Nanobody variants against a bacterial dehydratase

A lysine stands out in a loop of the target, a putative bacterial pterin-4-alpha-carbinolamine dehydratase, offering a binder both a positive charge and a backbone to pair with. The binder here is a 124-residue nanobody.

Target sequence: MGKVQPLSRSEVDDALKGMKDWRLENDSLKAVFTFKDFKNAFDFMRKVAQIAEEMNHHPAWSNVYNKVTFALYTHDAGNKVSEKDVALARRVSGLLQAS

Starting nanobody: QWQLVESGGGLVQAGGSLRLSCTASGRTISRFMMGWYRQTAGNEREWVAYIDDDGDTNYADSVKGRFTISRDNAKNTVYLQMNSLKPEDTAVYYCAAGAPGVISNMKNGRPDSWGQGTPVTVSS

In silico complex, binder last:
């Protein structure tokens, strides 16, 4: 288990300028995504799960019907935001672009 | 590489109607969520309506009951019928395209593609 450096507040604020889905709240990156129905929300969650396994970094998240809620933080960074959280947030938002 | 081109804007008296069109080229709209936004000077774009690939629609509270979004996939076109227009509806109207089934991006000002805009002026 390695140590992870938390980002400073200014580093988080800079990262958030390019991540309009996300906000800093209570030392976590927070977002809520809304889908047409449960099937779309769950399909999205399956893709996020694959990314989380690839990165070995897993979100605190919940799902109620068509909504998926995230709180991203890093335990080994004192339960604060690290580069891992920013990277995961970017990839999660990327799943929601049309292709 | 596709383009969304709006048309149908113009000057209209309060209480009047306009129909906006948005025609896509380069790709088909059939598998996209389509929407309309509007923008007044000095403000961010405001979501107005969306229509998903299966025809499901939703509207901002400020236009509900007065505006109707529709799509004609055969013509690769989305429409916004605007009835009972008010001076506060004056804005530049933008067509938008986004991933089907993803409501939050369309409503939060983050569609994948924008048109160039068509101005609408509603005089009293």
């Amino acid at each position: 288990m390695g140590k992870v450096q938390p980002l400073s507040r200014s580093e988080v604020d800079d990262a958030l300028k390019g991540m309009k889905d996300w906000r800093l709240e209570n030392d976590s990156l927070k977002a809520v995504f809304t889908f047409k129905d449960f099937k779309n929300a769950f399909d999205f969650m399956r893709k996020v799960a694959q990314i989380a396994e690839e990165m070995n970094h897993h979100p605190a998240w919940s799902n109620v019907y068509n909504k998926v809620t995230f709180a991203l933080y890093t335990h080994d960074a004192g339960n604060k935001v690290s580069e891992k959280d920013v990277a995961l947030a970017r990839r999660v938002s990327g799943l929601l672009q049309a292709s | 590489q596709w383009q969304l081109v709006e048309s149908g804007g113009g000057l209209v008296q309060a209480g009047g109607s306009l129909r906006l069109s948005c025609t896509a080229s380069g790709r088909t709209i059939s598998r996209f969520m389509m929407g309309w936004y509007r923008q007044t000077a000095g403000n961010e774009r405001e979501w107005v309506a969306y229509i998903d690939d299966d025809g499901d629609t939703n509207y901002a509270d400020s236009v509900k009951g007065r505006f109707t979004i529709s799509r004609d996939n055969a013509k690769n076109t989305v429409y916004l019928q605007m009835n009972s227009l008010k001076p506060e509806d004056t804005a530049v109207y933008y067509c938008a395209a986004g991933a089907p089934g993803v409501i939050s991006n369309m409503k939060n000002g983050r569609p994948d593609s924008w048109g160039q805009g068509t101005p609408v002026t509603v005089s009293s």

All structures and mutation effects are computed predictions, not measurements. Numbering is sequential along each chain and follows no antibody scheme.

The lysine is target K36, which forms salt bridges with the nanobody's CDR2. CDR3 runs along target F33 to K36 and also reaches K20, D21 and L96 to A98, while CDR1 meets the last target residues, A98 and S99. Each candidate carries mutations in the parent, the best nanobody so far, and these are kept only if the candidate outranks it.

Is G98I/I103V predicted to be better, worse or the same as the parent for binding the target?

Result: Far worse. In the parent's CDR3, G98 only grazes target A98, while I103 pairs its backbone with target T34 and rests against T34, F35 and K36. The candidate cannot be placed reliably. Added bulk at 98 or reduced packing at 103 could be responsible.

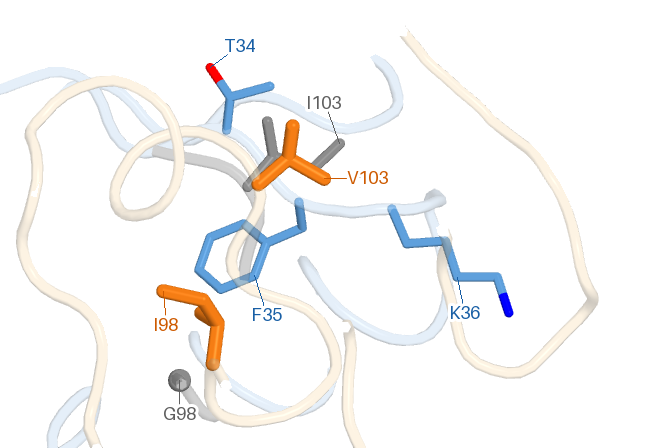
G98I/I103V beside target T34, F35 and K36, with old side chains gray, new ones orange and target residues blue. Dashes in these pictures mark polar contacts in a single prediction; the text goes by what most predictions agree on, which may be fewer bonds.

Does D112S make the nanobody bind better in the model?

Result: No, predicted binding stays about the same. Like aspartate, serine at this CDR3 position touches target Q97 and A98 and hydrogen-bonds to the A98 backbone. It adds a hydrogen bond to Q97 without evident benefit, so the starting design remains the parent.

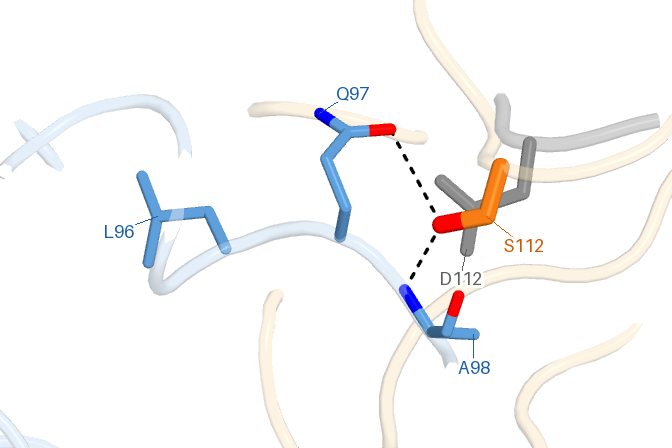
D112S beside target L96, Q97 and A98.

Is D52S/I103Q a weaker or stronger partner for the target?

Result: Much weaker, the prediction suggests. The mutations remove a CDR2 charge that pairs with target K36 and put a polar amide where binder I103 lies along target T34 to K36. No dependable complex emerges, and the effects cannot be separated.

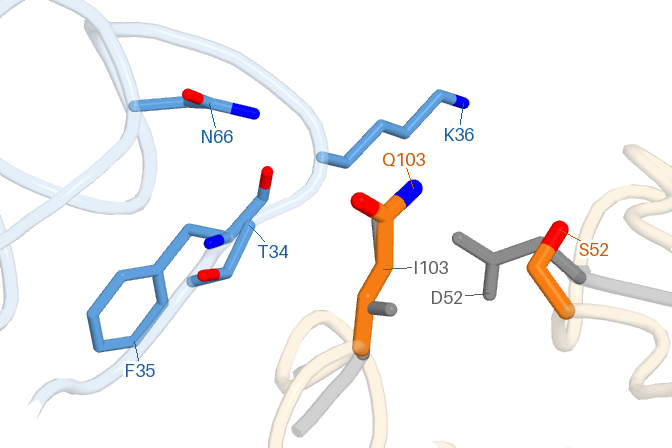
D52S/I103Q with target T34, F35, K36 and N66.

Is A99K/N105L bad news for binding?

Result: Yes, predicted binding falls. In CDR3, A99 touches target A98, and lysine extends that contact to L96 and Q97 while approaching the like charge of target K47. Binder L105 lies against target L96 but cannot make asparagine's hydrogen bond to its backbone. Repulsion or the lost bond may outweigh the added packing.

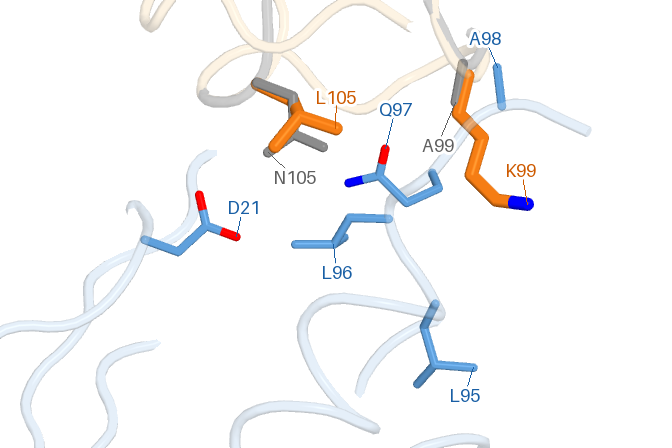
A99K/N105L with target D21 and L95 to A98.

Does I103H improve complementarity at the interface?

Result: No, modelled binding worsens sharply. With histidine replacing the isoleucine that covers target T34, F35 and K36, the nanobody has no convincing placement. A flat, polar ring probably fits this surface poorly.

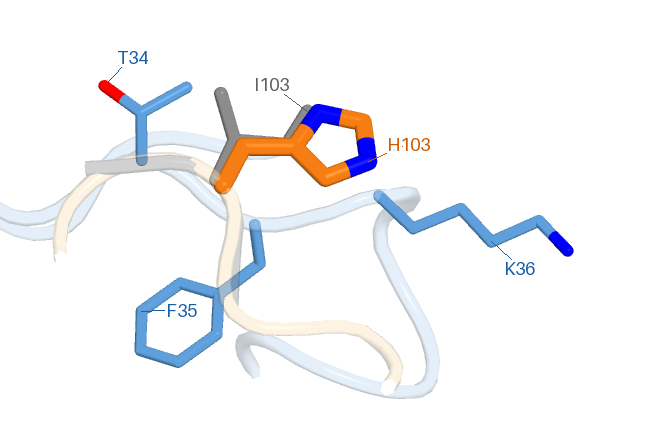
I103H beside target T34, F35 and K36.

How does A99K/D112S compare with the parent in predicted binding: better, worse or the same?

Result: Better. Where alanine touches only target A98, binder K99 spans L96 to A98 and hydrogen-bonds to the L95 backbone, despite lying near target K47. Binder S112 keeps the bond to the target A98 backbone and trades packing against Q97 for a hydrogen bond. Since D112S alone changes little, the gain plausibly comes from the lysine's reach or from the combination. This candidate becomes the parent.

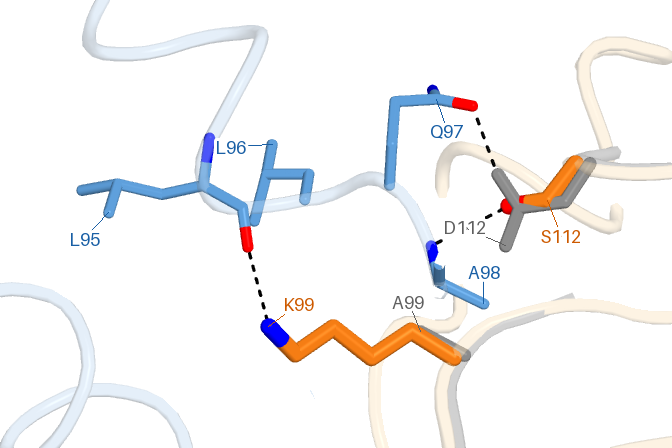
A99K/D112S along target L95 to A98.

Does D54G/V102L help the nanobody bind?

Result: No, it is predicted to bind far worse. In the parent, D54 of CDR2 forms a salt bridge with target K36, and V102 of CDR3 nestles against target F35 and L96. Glycine removes the charge and leucine may overfill the hydrophobic patch, but the modelled complex is too uncertain to show which matters.

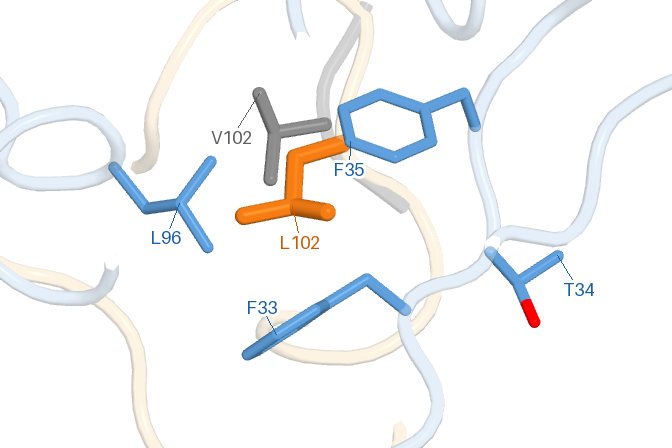
V102L with target F33, T34, F35 and L96.

Does D52Y/G98V make a weaker or stronger partner?

Result: Much weaker, by prediction. A neutral ring replaces the aspartate that pairs with target K36, and a branched side chain replaces the glycine near target A98. The model finds no clear binding arrangement. Lost charge pairing and a crowded CDR3 are both possible causes.

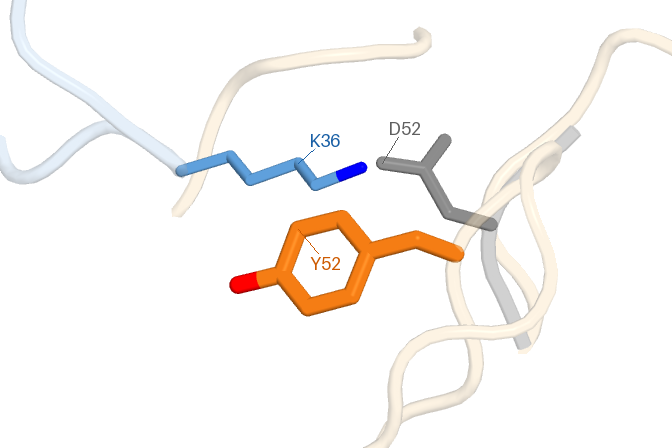
D52Y beside target K36.

Is G101E/R110S bad news for the interaction?

Result: Yes, computed binding drops steeply. In CDR3, E101 keeps glycine's backbone bond to target K36 and now touches N40. Binder S110 only brushes target K20 and D21, giving up arginine's packing and its salt bridge to D21. Elsewhere, binder D53 gains a salt bridge to target K36 and binder K99 no longer sits near target K47, but these changes apparently do not compensate.

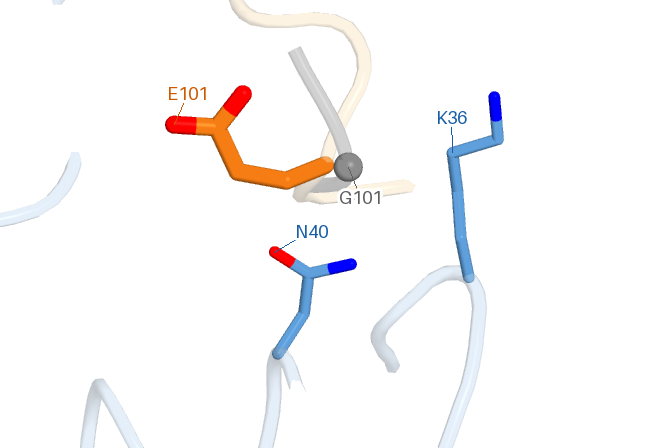
G101E with target K36 and N40.

Does R27Q/S112P improve the fit to the target?

Result: No, predicted binding is far worse. R27 in CDR1 hydrogen-bonds to the backbone of target S99, whereas glutamine makes no lasting contact. Binder P112 still touches target A98 but lacks serine's bonds to Q97 and A98. Together, the mutations probably loosen the hold on the target's tail.

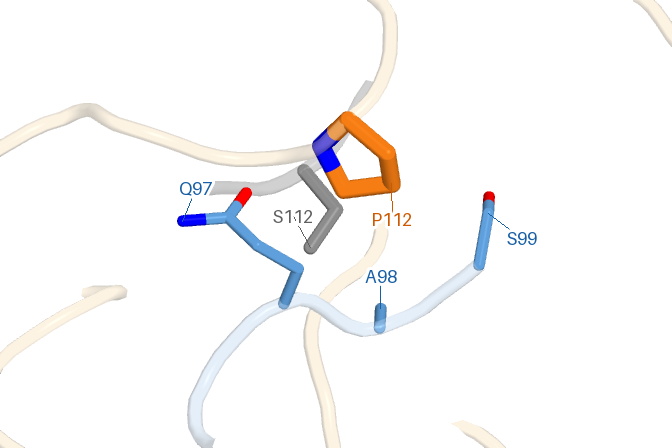
S112P beside target Q97, A98 and S99.

Is I103E expected to bind better than, worse than or the same as the parent?

Result: Worse. Glutamate keeps isoleucine's backbone bond to target T34 and its packing along T34 to K36, so the contacts do not explain the decline. One possibility is the cost of partly shielding a charged group from water.

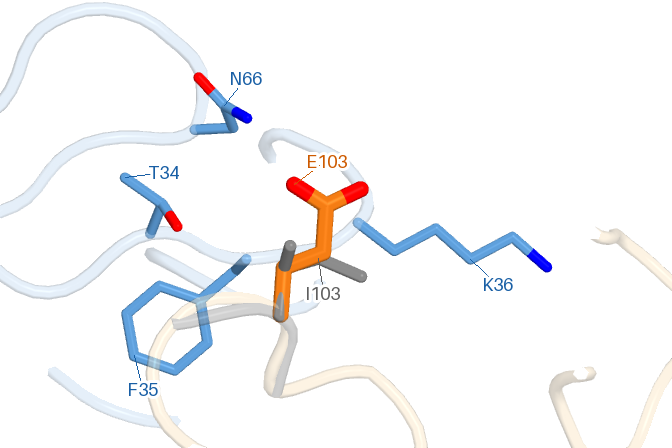
I103E with target T34, F35, K36 and N66.

Does G101T/S104T make binding better?

Result: No, modelled binding is much worse. Binder T101 retains the backbone bond to target K36 and adds contact with N40. T104, also in CDR3, keeps serine's hydrogen bonds to target T34 and contact with F33 but loses the packing against T34. The nanobody shifts: its R27 and F32 release target S99 and A98, while its D53 and N108 engage target K36 and D21. Extra bulk at either small residue may force this movement.

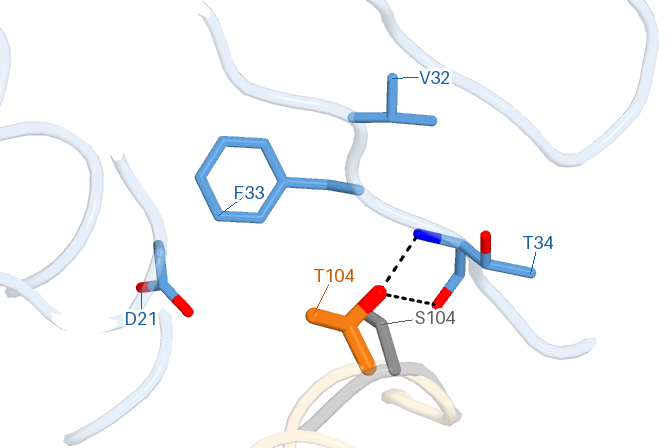
S104T with target D21, V32, F33 and T34.

Is F32N a weaker or stronger partner for the target?

Result: Weaker, it appears from the model. The CDR1 phenylalanine leans on target A98, and the smaller asparagine finds no stable contact. Binder K99 also loses touch with A98, although it leaves target K47 and binder D53 pairs with target K36. The ring seems to help seat the target's tail.

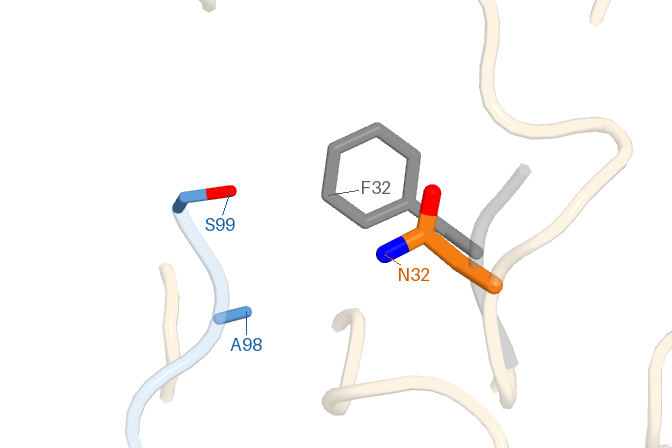
F32N beside target A98 and S99.

Is V102T/S104N bad news for binding?

Result: Yes, very bad news in the prediction. Threonine brings a hydroxyl to where valine meets the hydrophobic target residues F35 and L96. Asparagine needs more room than the serine fitted against target F33 and T34. Either could disturb CDR3, and there is no trustworthy structure to decide between them.

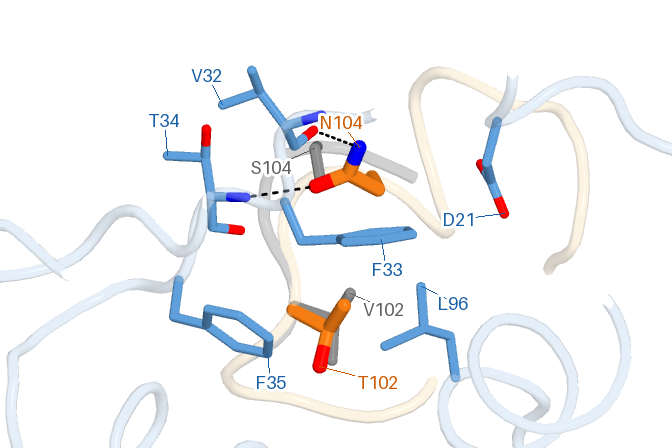
V102T/S104N with target D21, V32 to F35 and L96.

Does N105Q improve complementarity with the target?

Result: Yes, predicted binding improves. Asparagine hydrogen-bonds to the backbone of target L96. Glutamine instead lies against L96 and hydrogen-bonds to target D21. Its extra methylene appears to let it combine packing with a polar contact, which the leucine tried earlier cannot do. N105Q joins A99K/D112S in the parent.

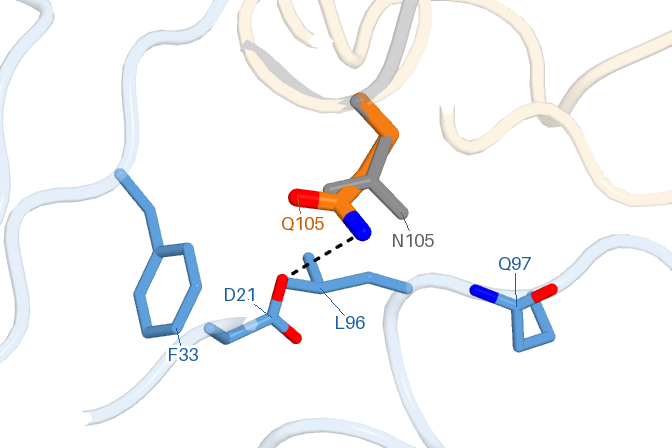
N105Q among target D21, F33, L96 and Q97.

Is G101Q/V102F better, worse or the same for computed binding?

Result: Far worse. Both mutations enlarge closely fitted CDR3 residues: G101 pairs with the backbone of target K36, and V102 sits against target F35 and L96. Crowding is a reasonable guess, though the candidate's position on the target is unresolved.

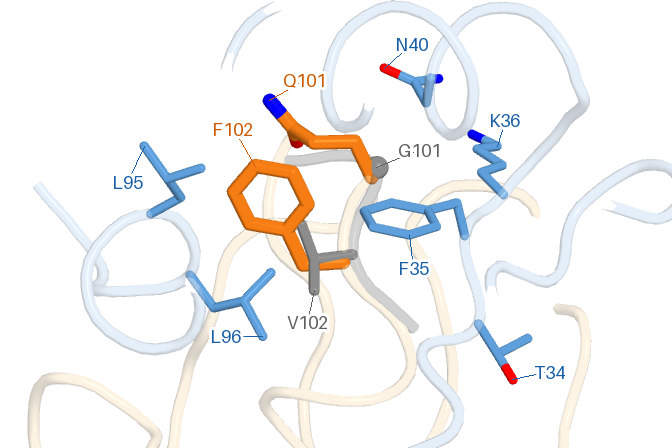
G101Q/V102F with target T34 to K36, N40, L95 and L96.

Does V102A/S112D make the nanobody bind better?

Result: No, it is expected to bind far worse. Alanine offers target F35 and L96 less hydrophobic surface than valine, and aspartate returns in place of the serine bonded to target Q97 and A98. No reliable complex is predicted. Aspartate and serine rank alike in the starting design, which casts suspicion on V102A without isolating it.

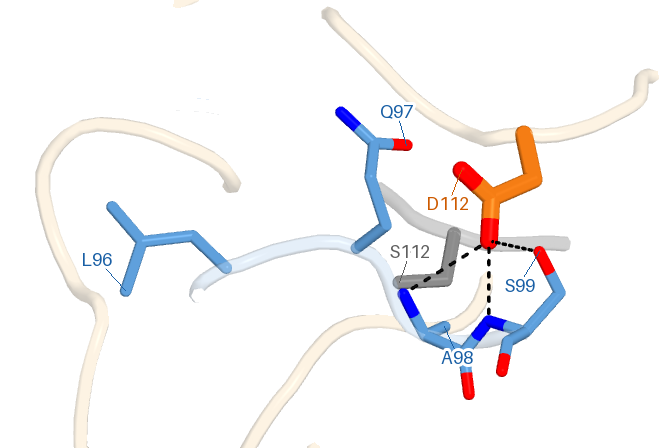
S112D along target L96 to S99.

Does G101S/S112N give a weaker or stronger partner?

Result: Much weaker, according to the model. Serine adds a side chain where glycine meets the backbone of target K36, and asparagine changes the reach of the group bonding to target Q97 and A98. The new contacts cannot be read with confidence. Every candidate replacing G101 fares badly, suggesting a need for glycine's size or flexibility, but each carries a second mutation.

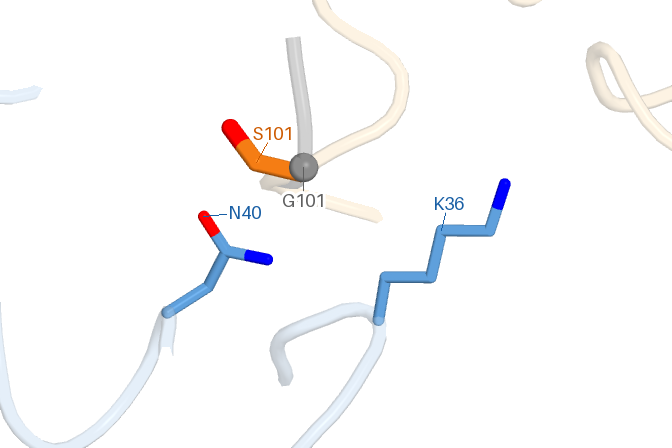
G101S beside target K36 and N40.

Is F32Y/D56Q bad news for binding?

Result: No, the prediction is good news. Binder Y32 preserves the ring contact with target A98 and adds a hydrogen bond to the S99 backbone, presumably through its hydroxyl. In CDR2, D56 rests against target K36, whereas glutamine hardly reaches it. The new bond is an appealing explanation, though neither mutation is tested alone. Both are kept.

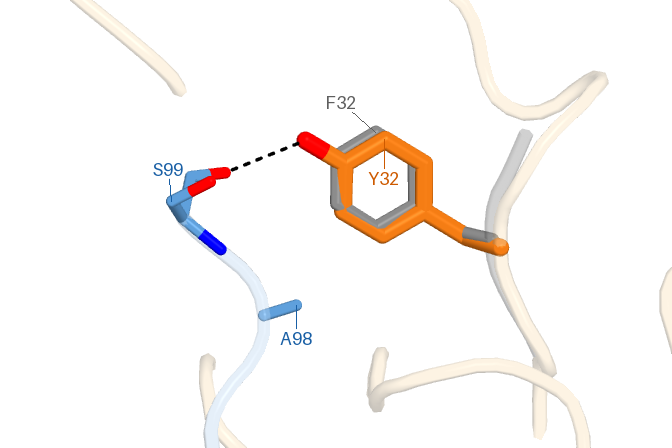
F32Y beside target A98 and S99.

The best design overall carries F32Y/D56Q/A99K/N105Q/D112S. It ranks far above the start in predicted binding, and its interface is modelled with confidence.

Final nanobody: QWQLVESGGGLVQAGGSLRLSCTASGRTISRYMMGWYRQTAGNEREWVAYIDDDGQTNYADSVKGRFTISRDNAKNTVYLQMNSLKPEDTAVYYCAAGKPGVISQMKNGRPSSWGQGTPVTVSS

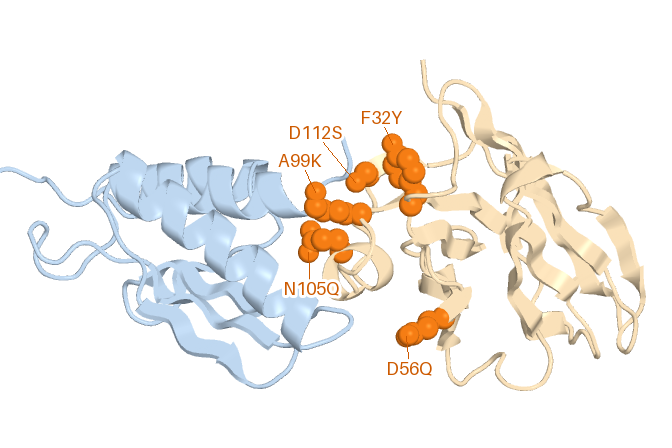
The final complex, with the target pale blue, the nanobody pale orange and side chains that differ from the start as orange spheres.

The predictions favor a binder whose CDR3 pairs its backbone with target T34 and K36 and presents closely sized side chains: glycine at 101, valine at 102 against target F35 and L96, isoleucine at 103 and serine at 104. The evidence is most direct at 103, where single mutations are compared. Around this core, the best design matches charges, with binder D52, D53 and D54 facing target K36 and binder R110 facing target D21.

Along the target's end, from L95 to S99, the predictions favor side chains that both pack and hydrogen-bond: tyrosine at binder position 32, lysine at 99, serine at 112 and glutamine at 105, which also reaches target D21. Binder R27 adds a bond to the target's final residue. They disfavor histidine or glutamate at 103 and asparagine in place of the ring at 32. On the less direct evidence of paired mutations, they also argue against adding bulk at 98, 101 or 104, changing the size or polarity of V102, removing the salt bridges, or stripping hydrogen bonds from the target's tail.